The starting design is an antibody Fv that sits against the strands and C-terminal tail of its target, the sulfur carrier protein ThiS from Mucispirillum.

Target: MNVKINGENHTFNDNITLENIIKELNITINSIVAEVNGQVITKEKFSNTVIKDNDVIELIKFVGGG

Starting design: VH: QVQLQESGPGLVKPSETLSLTCTVSGGSISGGSQYYGWIRQPPGKGLEWIGSIFSIELTSYNPSLKSRVTISVDTSKNQFSLKMNSMTAADTAVYYCARLEEVYSAVSRYTPLPVEKYWGQGTLVTVSS VL: QSALTQPPSVSGAPGQRVAISCTGSSANIGAGDDVHWYQQLPRTAPKLLIYGNNNRPSGVPDRFSGSQSGTSASLVITGLQPEDEADYFCQSLDDSLDSYVFGTGTKVTVL

This is the structural model for those sequences.
Amino acid sequence: MNVKINGENHTFNDNITLENIIKELNITINSIVAEVNGQVITKEKFSNTVIKDNDVIELIKFVGGG
Amino acid sequence: QVQLQESGPGLVKPSETLSLTCTVSGGSISGGSQYYGWIRQPPGKGLEWIGSIFSIELTSYNPSLKSRVTISVDTSKNQFSLKMNSMTAADTAVYYCARLEEVYSAVSRYTPLPVEKYWGQGTLVTVSS
Amino acid sequence: QSALTQPPSVSGAPGQRVAISCTGSSANIGAGDDVHWYQQLPRTAPKLLIYGNNNRPSGVPDRFSGSQSGTSASLVITGLQPEDEADYFCQSLDDSLDSYVFGTGTKVTVL
């Protein structure tokens, strides 16, 4: 499936979680937040967030969240 | 062009609550992926991050101030606000609001540190009896 | 103690080169966190000068440059101009403090 991450296209297996995408990109998950199709996803929800074809993901440093 | 303007009292009594508002013009505060924050600067000294709000809902605070700080958004007025309880003379400072933006580089492609791109002009808050 | 330490002041004559260090640790710059630099002219708000260690926003002259190595960063001003007289602050994320941190600030004086 095709996914846009920080403005760039990527290809992943179907039914991949956000946590596994972050792991495949070799990204350290502390101090990070995601936005999936405009919805804020915190790191506690990464493993339960299944990514769909043509989803748009924004990853950003976010510290001290609450 | 996005512009920010702080408003609120210039004088606060010790132990009272500071309430500041930042009015955003030249853009909507309710757009997704938007990052706003408060920074302060005691006279003649350096900058201290107070806290930020991401996408109108996710707040983050400087741990040294967290127990007495609240940041909130009023989308109908295109404003965000700072409340800081229990003010003391040490809190006398120029208070800035800012809009943060994601900037991408070859080094931080997936984890950009947001940058304070647009700053308000600042408002001096003096804590005095 | 500040997480990012800068010299309190540096000075140079017009046309000269000055460098401003930003000394951090393995918890911030050494962890690979970006370094941003801000210029604060007298009695004004800070203005973004350098982002992502070494990138200039539109409108910033190429005589300003940034670099990062190990646990430290540096801002260099070449061809120093009278209007460069200002305070300069680095900024990064500190993983140990769980906070955005600004450097202690450096006043640049043009002689």

Numbering is sequential along each chain. Heavy-chain Tyr35, Phe54 and Leu58 cover a hydrophobic patch made of target Val33, Val40, Ile60 and Phe62. The long CDR-H3 loop reaches target Asn6 and runs beside Lys61, while the light chain meets target Lys61, Val63 and Gly64.

Every structure and binding effect here is a computed prediction, not a measurement.

## Trial 1

With heavy-chain Tyr104Thr + Leu113Tyr, the binder is predicted to bind much as before. Thr104 gives up the tyrosine's contact with target Asn6 and hydrogen bond to Glu58, and Tyr113 loses a faint touch on target Lys61. These contacts look dispensable here, but the starting design stays.

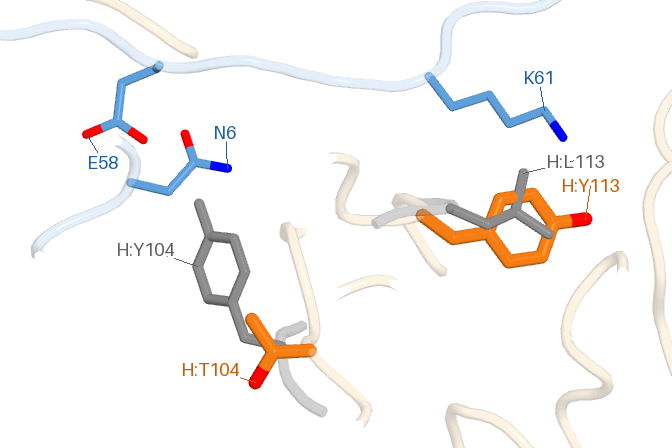
Heavy-chain Tyr104Thr + Leu113Tyr near target Asn6, Glu58 and Lys61, with old side chains gray, new ones orange and target residues blue. These views use one predicted model apiece and draw its polar contacts as dashes; a bond that most other predictions lack is treated as absent in the text.

## Trial 2

For heavy-chain Tyr35Arg + Phe54Arg with light-chain Ser99Pro, the predicted effect on binding is unfavorable. Both aromatic rings had rested on target Ile60 and Phe62. The variant has no reliable placement, but burying two charges against a hydrophobic patch is plausibly costly.

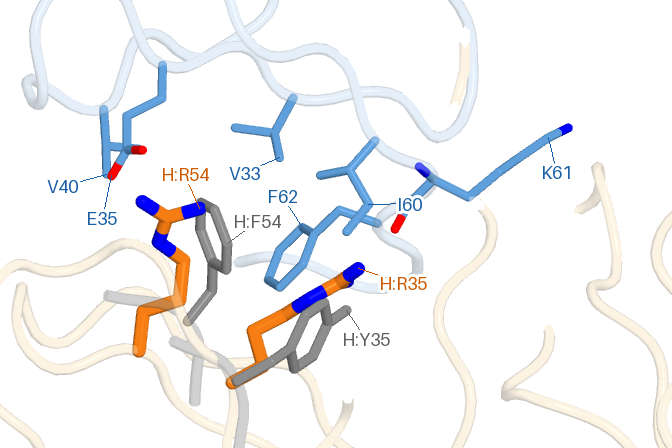
Heavy-chain Phe54Arg + Tyr35Arg, laid onto the earlier pose, near target Ile60 and Phe62.

## Trial 3

Carrying heavy-chain Phe54Tyr + Ser60Asn and light-chain Asp98Glu, the binder is expected to underperform the best design so far. Heavy-chain Ser60 and light-chain Asp98 had hydrogen-bonded to the backbone of target Val63 and Gly64, respectively. Longer side chains may spoil that geometry, though the new arrangement is too uncertain to tell.

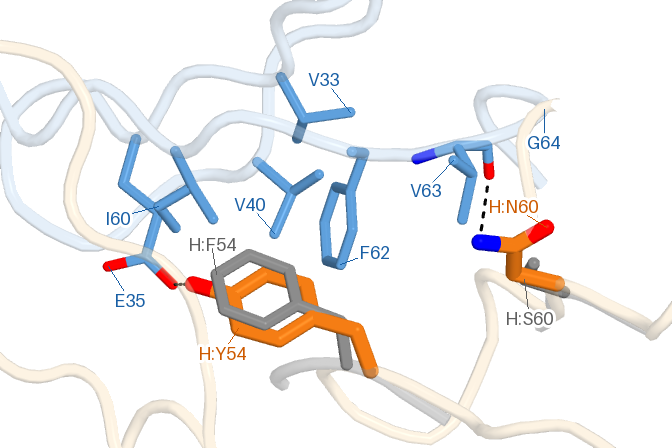
Heavy-chain Phe54Tyr + Ser60Asn near target Val33, Phe62 and Val63.

## Trial 4

The computed outlook for heavy-chain Tyr35Trp + Thr111Pro with light-chain Asp98Ser is likely neutral. Trp35 still covers target Ile60 and Phe62, and Pro111 adds contacts with target Leu59, Ile60 and Lys61. Ser98 drops the hydrogen bond to target Gly64, so gains and losses may cancel.

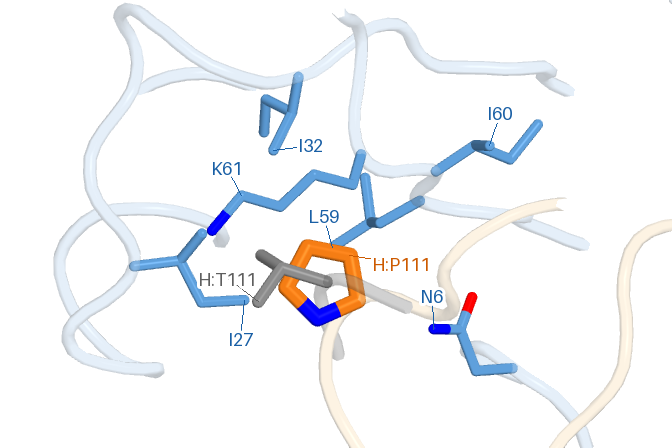
Heavy-chain Thr111Pro near target Ile32, Leu59, Ile60 and Lys61.

## Trial 5

Modeling suggests that heavy-chain Phe54Trp + Ser60Met with light-chain Tyr100Ala loosens binding. No dependable pose emerges. Methionine lacks the serine hydroxyl that bonded to target Val63, and alanine removes the ring lying against that same residue, so the hold on the tail probably suffers.

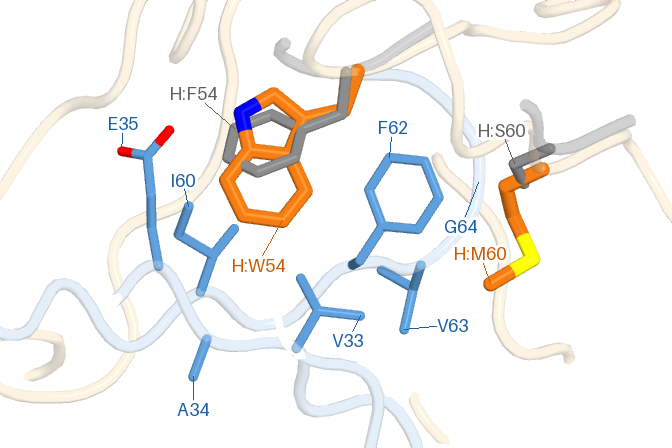
Heavy-chain Phe54Trp + Ser60Met near target Ile60, Phe62 and Val63.

## Trial 6

With heavy-chain Ser33Asn + Ser60Asp, the modeled binder may well bind less avidly. Ser33 had hydrogen-bonded to target Glu35, and Ser60 to the backbone of target Val63. The new contacts are uncertain, but aspartate, normally unable to donate a hydrogen bond, may be a poor stand-in for serine.

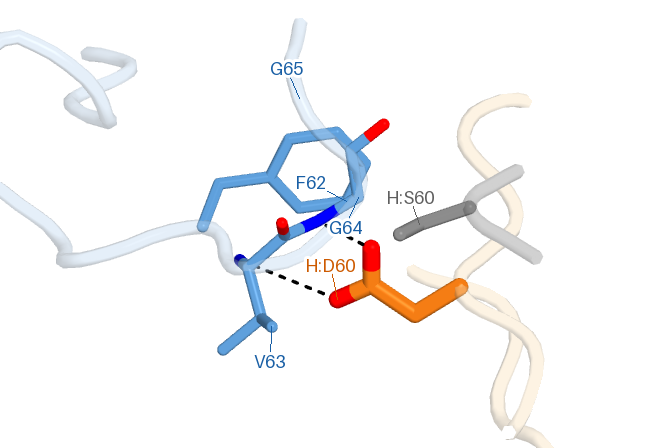
Heavy-chain Ser60Asp near target Phe62, Val63 and Gly64.

## Trial 7

For heavy-chain Leu58Tyr + Tyr104Arg, the computed call is neutral. Arg104 forms a salt bridge with target Glu58 and a hydrogen bond to the Asn6 backbone. However, Tyr58 loses target Val33, and heavy-chain Ser33 and Ser55 shed hydrogen bonds to target Glu35, perhaps offsetting the gain. The starting design remains the best design so far.

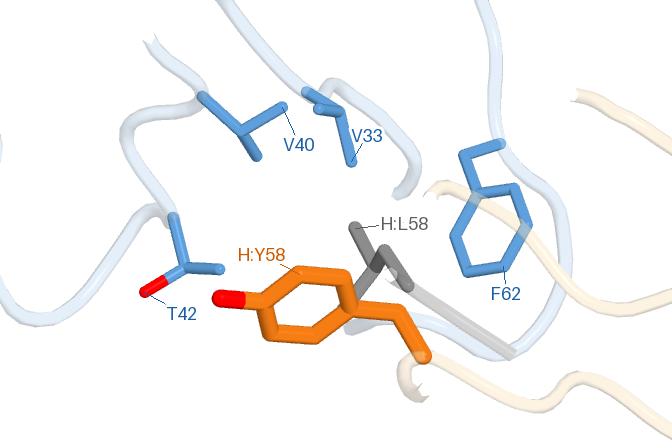
Heavy-chain Leu58Tyr near target Val33, Val40, Thr42 and Phe62.

## Trial 8

With heavy-chain Phe54Leu + Ser108Phe and light-chain Leu93Val included, the binder is expected to outbind the best design so far. Leu54 keeps only target Ile60 and Phe62, Val93 keeps only target Val63, and Phe108 has no stable partner.

The gains appear elsewhere: heavy-chain Tyr61 and light-chain Asp98 pair backbone to backbone with target Gly64, and light-chain Asp95 forms a salt bridge with target Lys61. The two smaller side chains may let the tail settle in. All three substitutions carry forward.

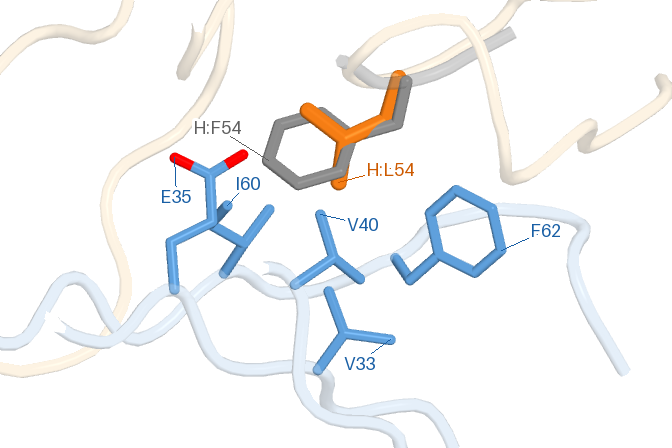
Heavy-chain Phe54Leu near target Val33, Val40, Ile60 and Phe62.

## Trial 9

The predicted binding outlook for heavy-chain Thr59Pro + Pro112Val is likely positive. Binder position 59 only grazes target Phe62 either way. Pro112 had come to sit loosely, whereas Val112 makes backbone hydrogen bonds with target Leu59 and Lys61. Proline has no backbone NH, so replacing it plausibly lets the loop pair with the target strand. Both substitutions are kept.

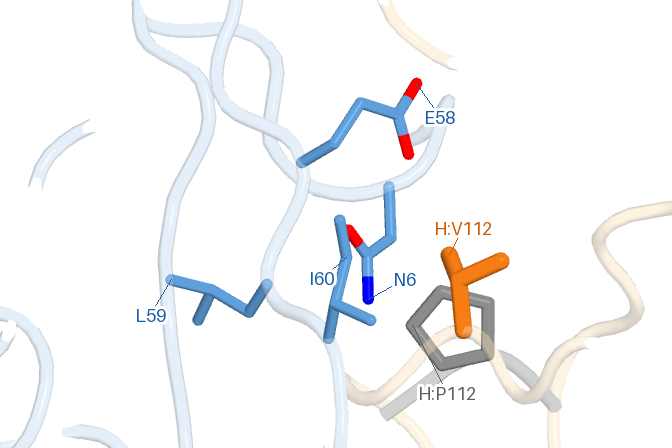
Heavy-chain Pro112Val near target Asn6, Glu58, Leu59 and Ile60.

## Trial 10

The modeled complex suggests that heavy-chain Ser55Val + Tyr104His with light-chain Asp95Gln weakens binding. Each loses a polar link: Val55 to target Glu35, His104 to the target Asn6 backbone, and Gln95 the salt bridge to target Lys61. New contacts elsewhere apparently fail to compensate.

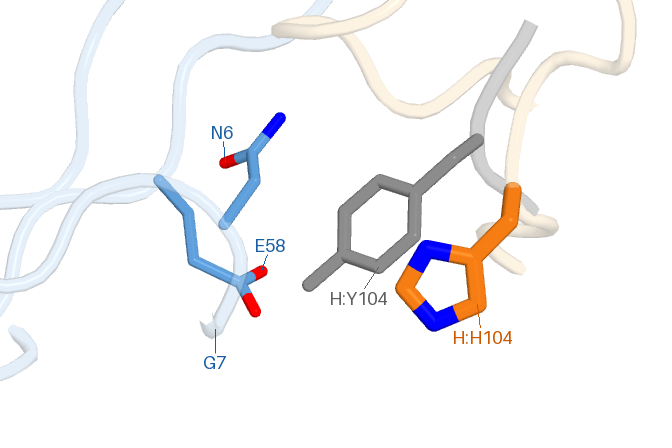
Heavy-chain Tyr104His near target Asn6, Gly7 and Glu58.

## Trial 11

With heavy-chain Tyr110Asn + Val112Thr + Leu113Asn, the binder is predicted to bind less avidly. The backbone hydrogen bonds survive, but Asn110 no longer reaches target His10, and Asn113 only brushes target Lys61, where leucine had packed. This stretch seems to need nonpolar contact as well as backbone pairing.

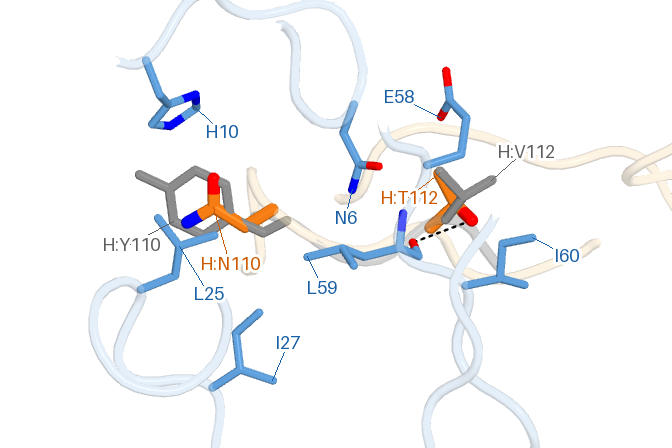
Heavy-chain Tyr110Asn + Val112Thr near target His10, Leu25, Ile27 and Leu59.

## Trial 12

For heavy-chain Thr111Ile + Val112Leu + Pro114Ile, the predicted effect is favorable. Ile111 trades target Ile60 for Ile27 and Ile29. Leu112 keeps the backbone pairing and adds packing against target Asn6, Glu58 and Ile60, while Ile114 also settles on Ile60. Larger aliphatic side chains appear to fill the space around the paired strand, and all three carry forward.

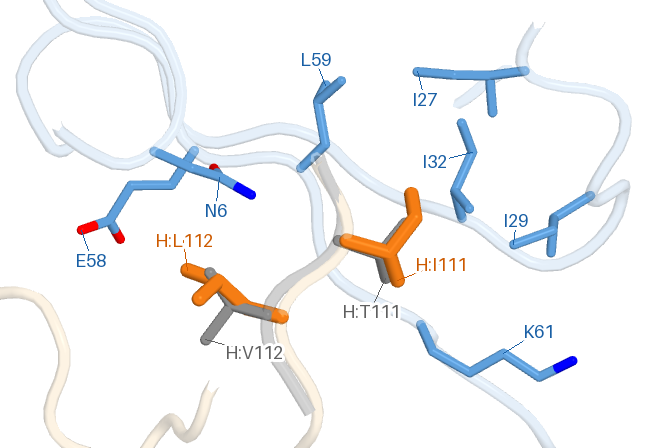
Heavy-chain Val112Leu + Thr111Ile near target Asn6, Ile27, Ile29 and Glu58.

## Trial 13

Carrying light-chain Asp98Val + Tyr100Met, the binder is expected to fall far short of the best design so far. Asp98 had held target Gly64 through both backbone and side chain, and Tyr100 had lain against target Val63. The variant cannot be placed with confidence, but a lost grip on the tail is a reasonable explanation.

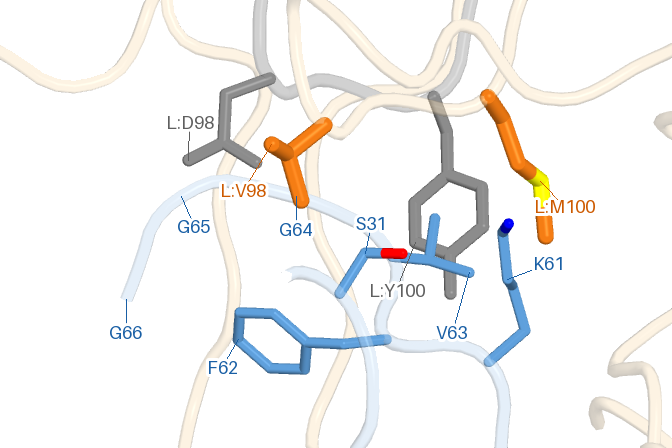
Light-chain Asp98Val + Tyr100Met near target Val63, Gly64 and Gly66.

## Trial 14

The computed outlook for heavy-chain Leu54Trp + Arg109Asn + Leu112Gly is likely negative. Trp54 spreads across much more of the hydrophobic patch. However, Asn109 loses the salt bridge to target Glu8, and Gly112 loses both packing and strand pairing, perhaps because glycine makes the loop too flexible. Wider contact at one position does not guarantee a better design.

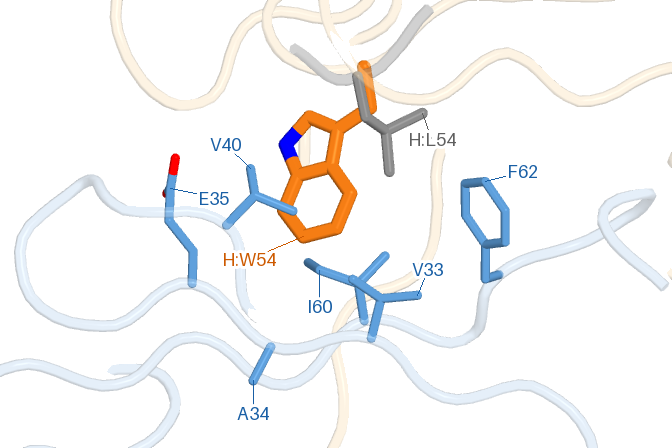
Heavy-chain Leu54Trp near target Val33, Val40, Ile60 and Phe62.

## Trial 15

Modeling suggests that heavy-chain Phe108Ser + Leu112Pro with light-chain Val93Leu, all returns to starting residues, loosens binding greatly. Ser108 loses the contact that phenylalanine had by now made with target Ile29. Pro112 loses the backbone bond to target Leu59 and the packing against Asn6 and Glu58. Leu93 has the same partners as valine, which points toward the heavy-chain substitutions.

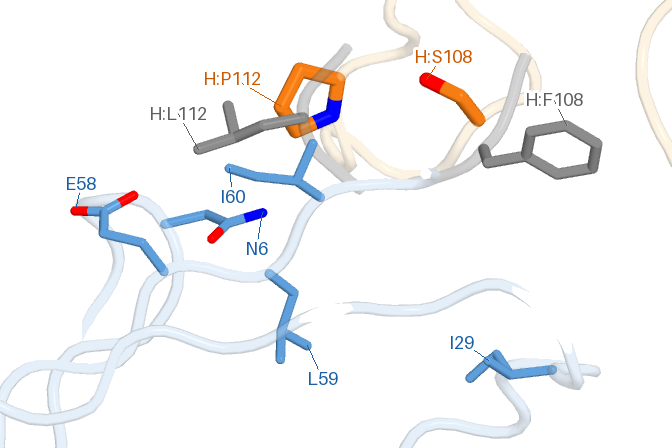
Heavy-chain Leu112Pro + Phe108Ser near target Ile29, Leu59 and Ile60.

## Trial 16

With heavy-chain Leu58Ala + Tyr61Gly and light-chain Ser99Asn, the binder is predicted to bind far less avidly. Leu58 had covered target Val33, Thr42 and Phe62, and the Tyr61 backbone had paired with target Gly64. There is no trustworthy new pose, but alanine could leave a gap and glycine could slacken that backbone.

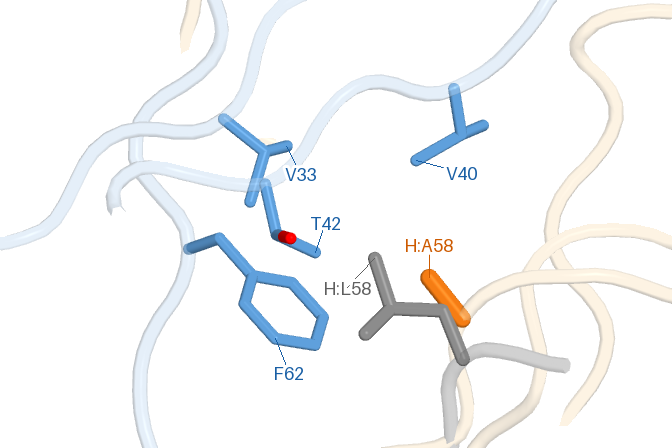
Heavy-chain Leu58Ala, laid onto the earlier pose, near target Val33, Thr42 and Phe62.

## Trial 17

With heavy-chain Leu112Trp and light-chain Tyr100Ile included, the binder is expected to trail the best design so far by a wide margin. Trp112 loses the strand pairing and merely skims target Lys61, suggesting that it is too bulky. Ile100 retains little of the tyrosine's contact with target Val63.

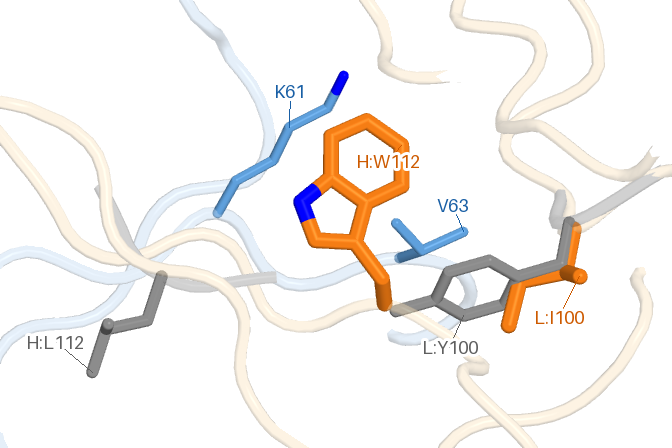
Heavy-chain Leu112Trp and light-chain Tyr100Ile near target Lys61 and Val63, with the old binder laid onto the new pose.

## Trial 18

For heavy-chain Tyr35Phe + Glu116Phe, the predicted binding outlook is likely positive. Phe35 exchanges a hydrogen bond to target Glu35 for packing against Ile60, which may suit this hydrophobic patch better. Binder position 116 makes no lasting target contact before or after, so contacts cannot explain any part it plays. Both substitutions are kept.

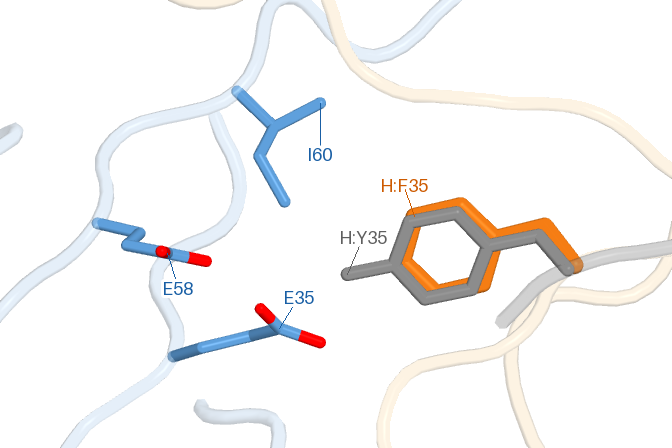
Heavy-chain Tyr35Phe near target Glu35, Glu58 and Ile60.

## The final design

The design from trial 18 is the best overall. It is predicted to bind far better than the start, with moderate confidence in the modeled interface. It carries heavy-chain Tyr35Phe + Phe54Leu + Thr59Pro + Ser108Phe + Thr111Ile + Pro112Leu + Pro114Ile + Glu116Phe and light-chain Leu93Val.

Final design: VH: QVQLQESGPGLVKPSETLSLTCTVSGGSISGGSQFYGWIRQPPGKGLEWIGSILSIELPSYNPSLKSRVTISVDTSKNQFSLKMNSMTAADTAVYYCARLEEVYSAVFRYILLIVFKYWGQGTLVTVSS VL: QSALTQPPSVSGAPGQRVAISCTGSSANIGAGDDVHWYQQLPRTAPKLLIYGNNNRPSGVPDRFSGSQSGTSASLVITGLQPEDEADYFCQSVDDSLDSYVFGTGTKVTVL

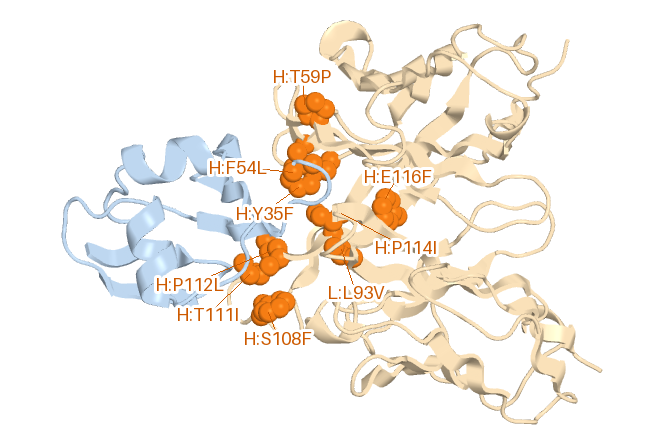
The final complex, with the target pale blue, the binder pale orange and side chains that differ from the start as orange spheres.

## What this target wants

Substitutions always came in groups, so preferences at single positions are inferences. The predictions favor a CDR-H3 that pairs its backbone with target Leu59 and Lys61 and surrounds that pairing with hydrophobic side chains. Leucine fares best at heavy-chain 112, supported by Phe108, Tyr110, Ile111, Leu113 and Ile114. Designs with proline, glycine, threonine or tryptophan at 112 do worse.

On the target patch around Val33, Ile60 and Phe62, the predictions favor moderately sized nonpolar residues: heavy-chain Phe35, Leu54 and Leu58. Arginine or larger rings here never accompany a gain, and neither does alanine at heavy-chain 58.

Along the target's tail, they favor keeping the small hydroxyl of heavy-chain Ser60, the backbone bonds from heavy-chain Tyr61 and light-chain Asp98 to target Gly64, and the ring of light-chain Tyr100 against target Val63. Light-chain Asp33 and Asp95 supply negative charge for target Lys61. Replacing heavy-chain Ser60 or light-chain Tyr100 is best avoided, since every variant that does so is predicted to bind more weakly.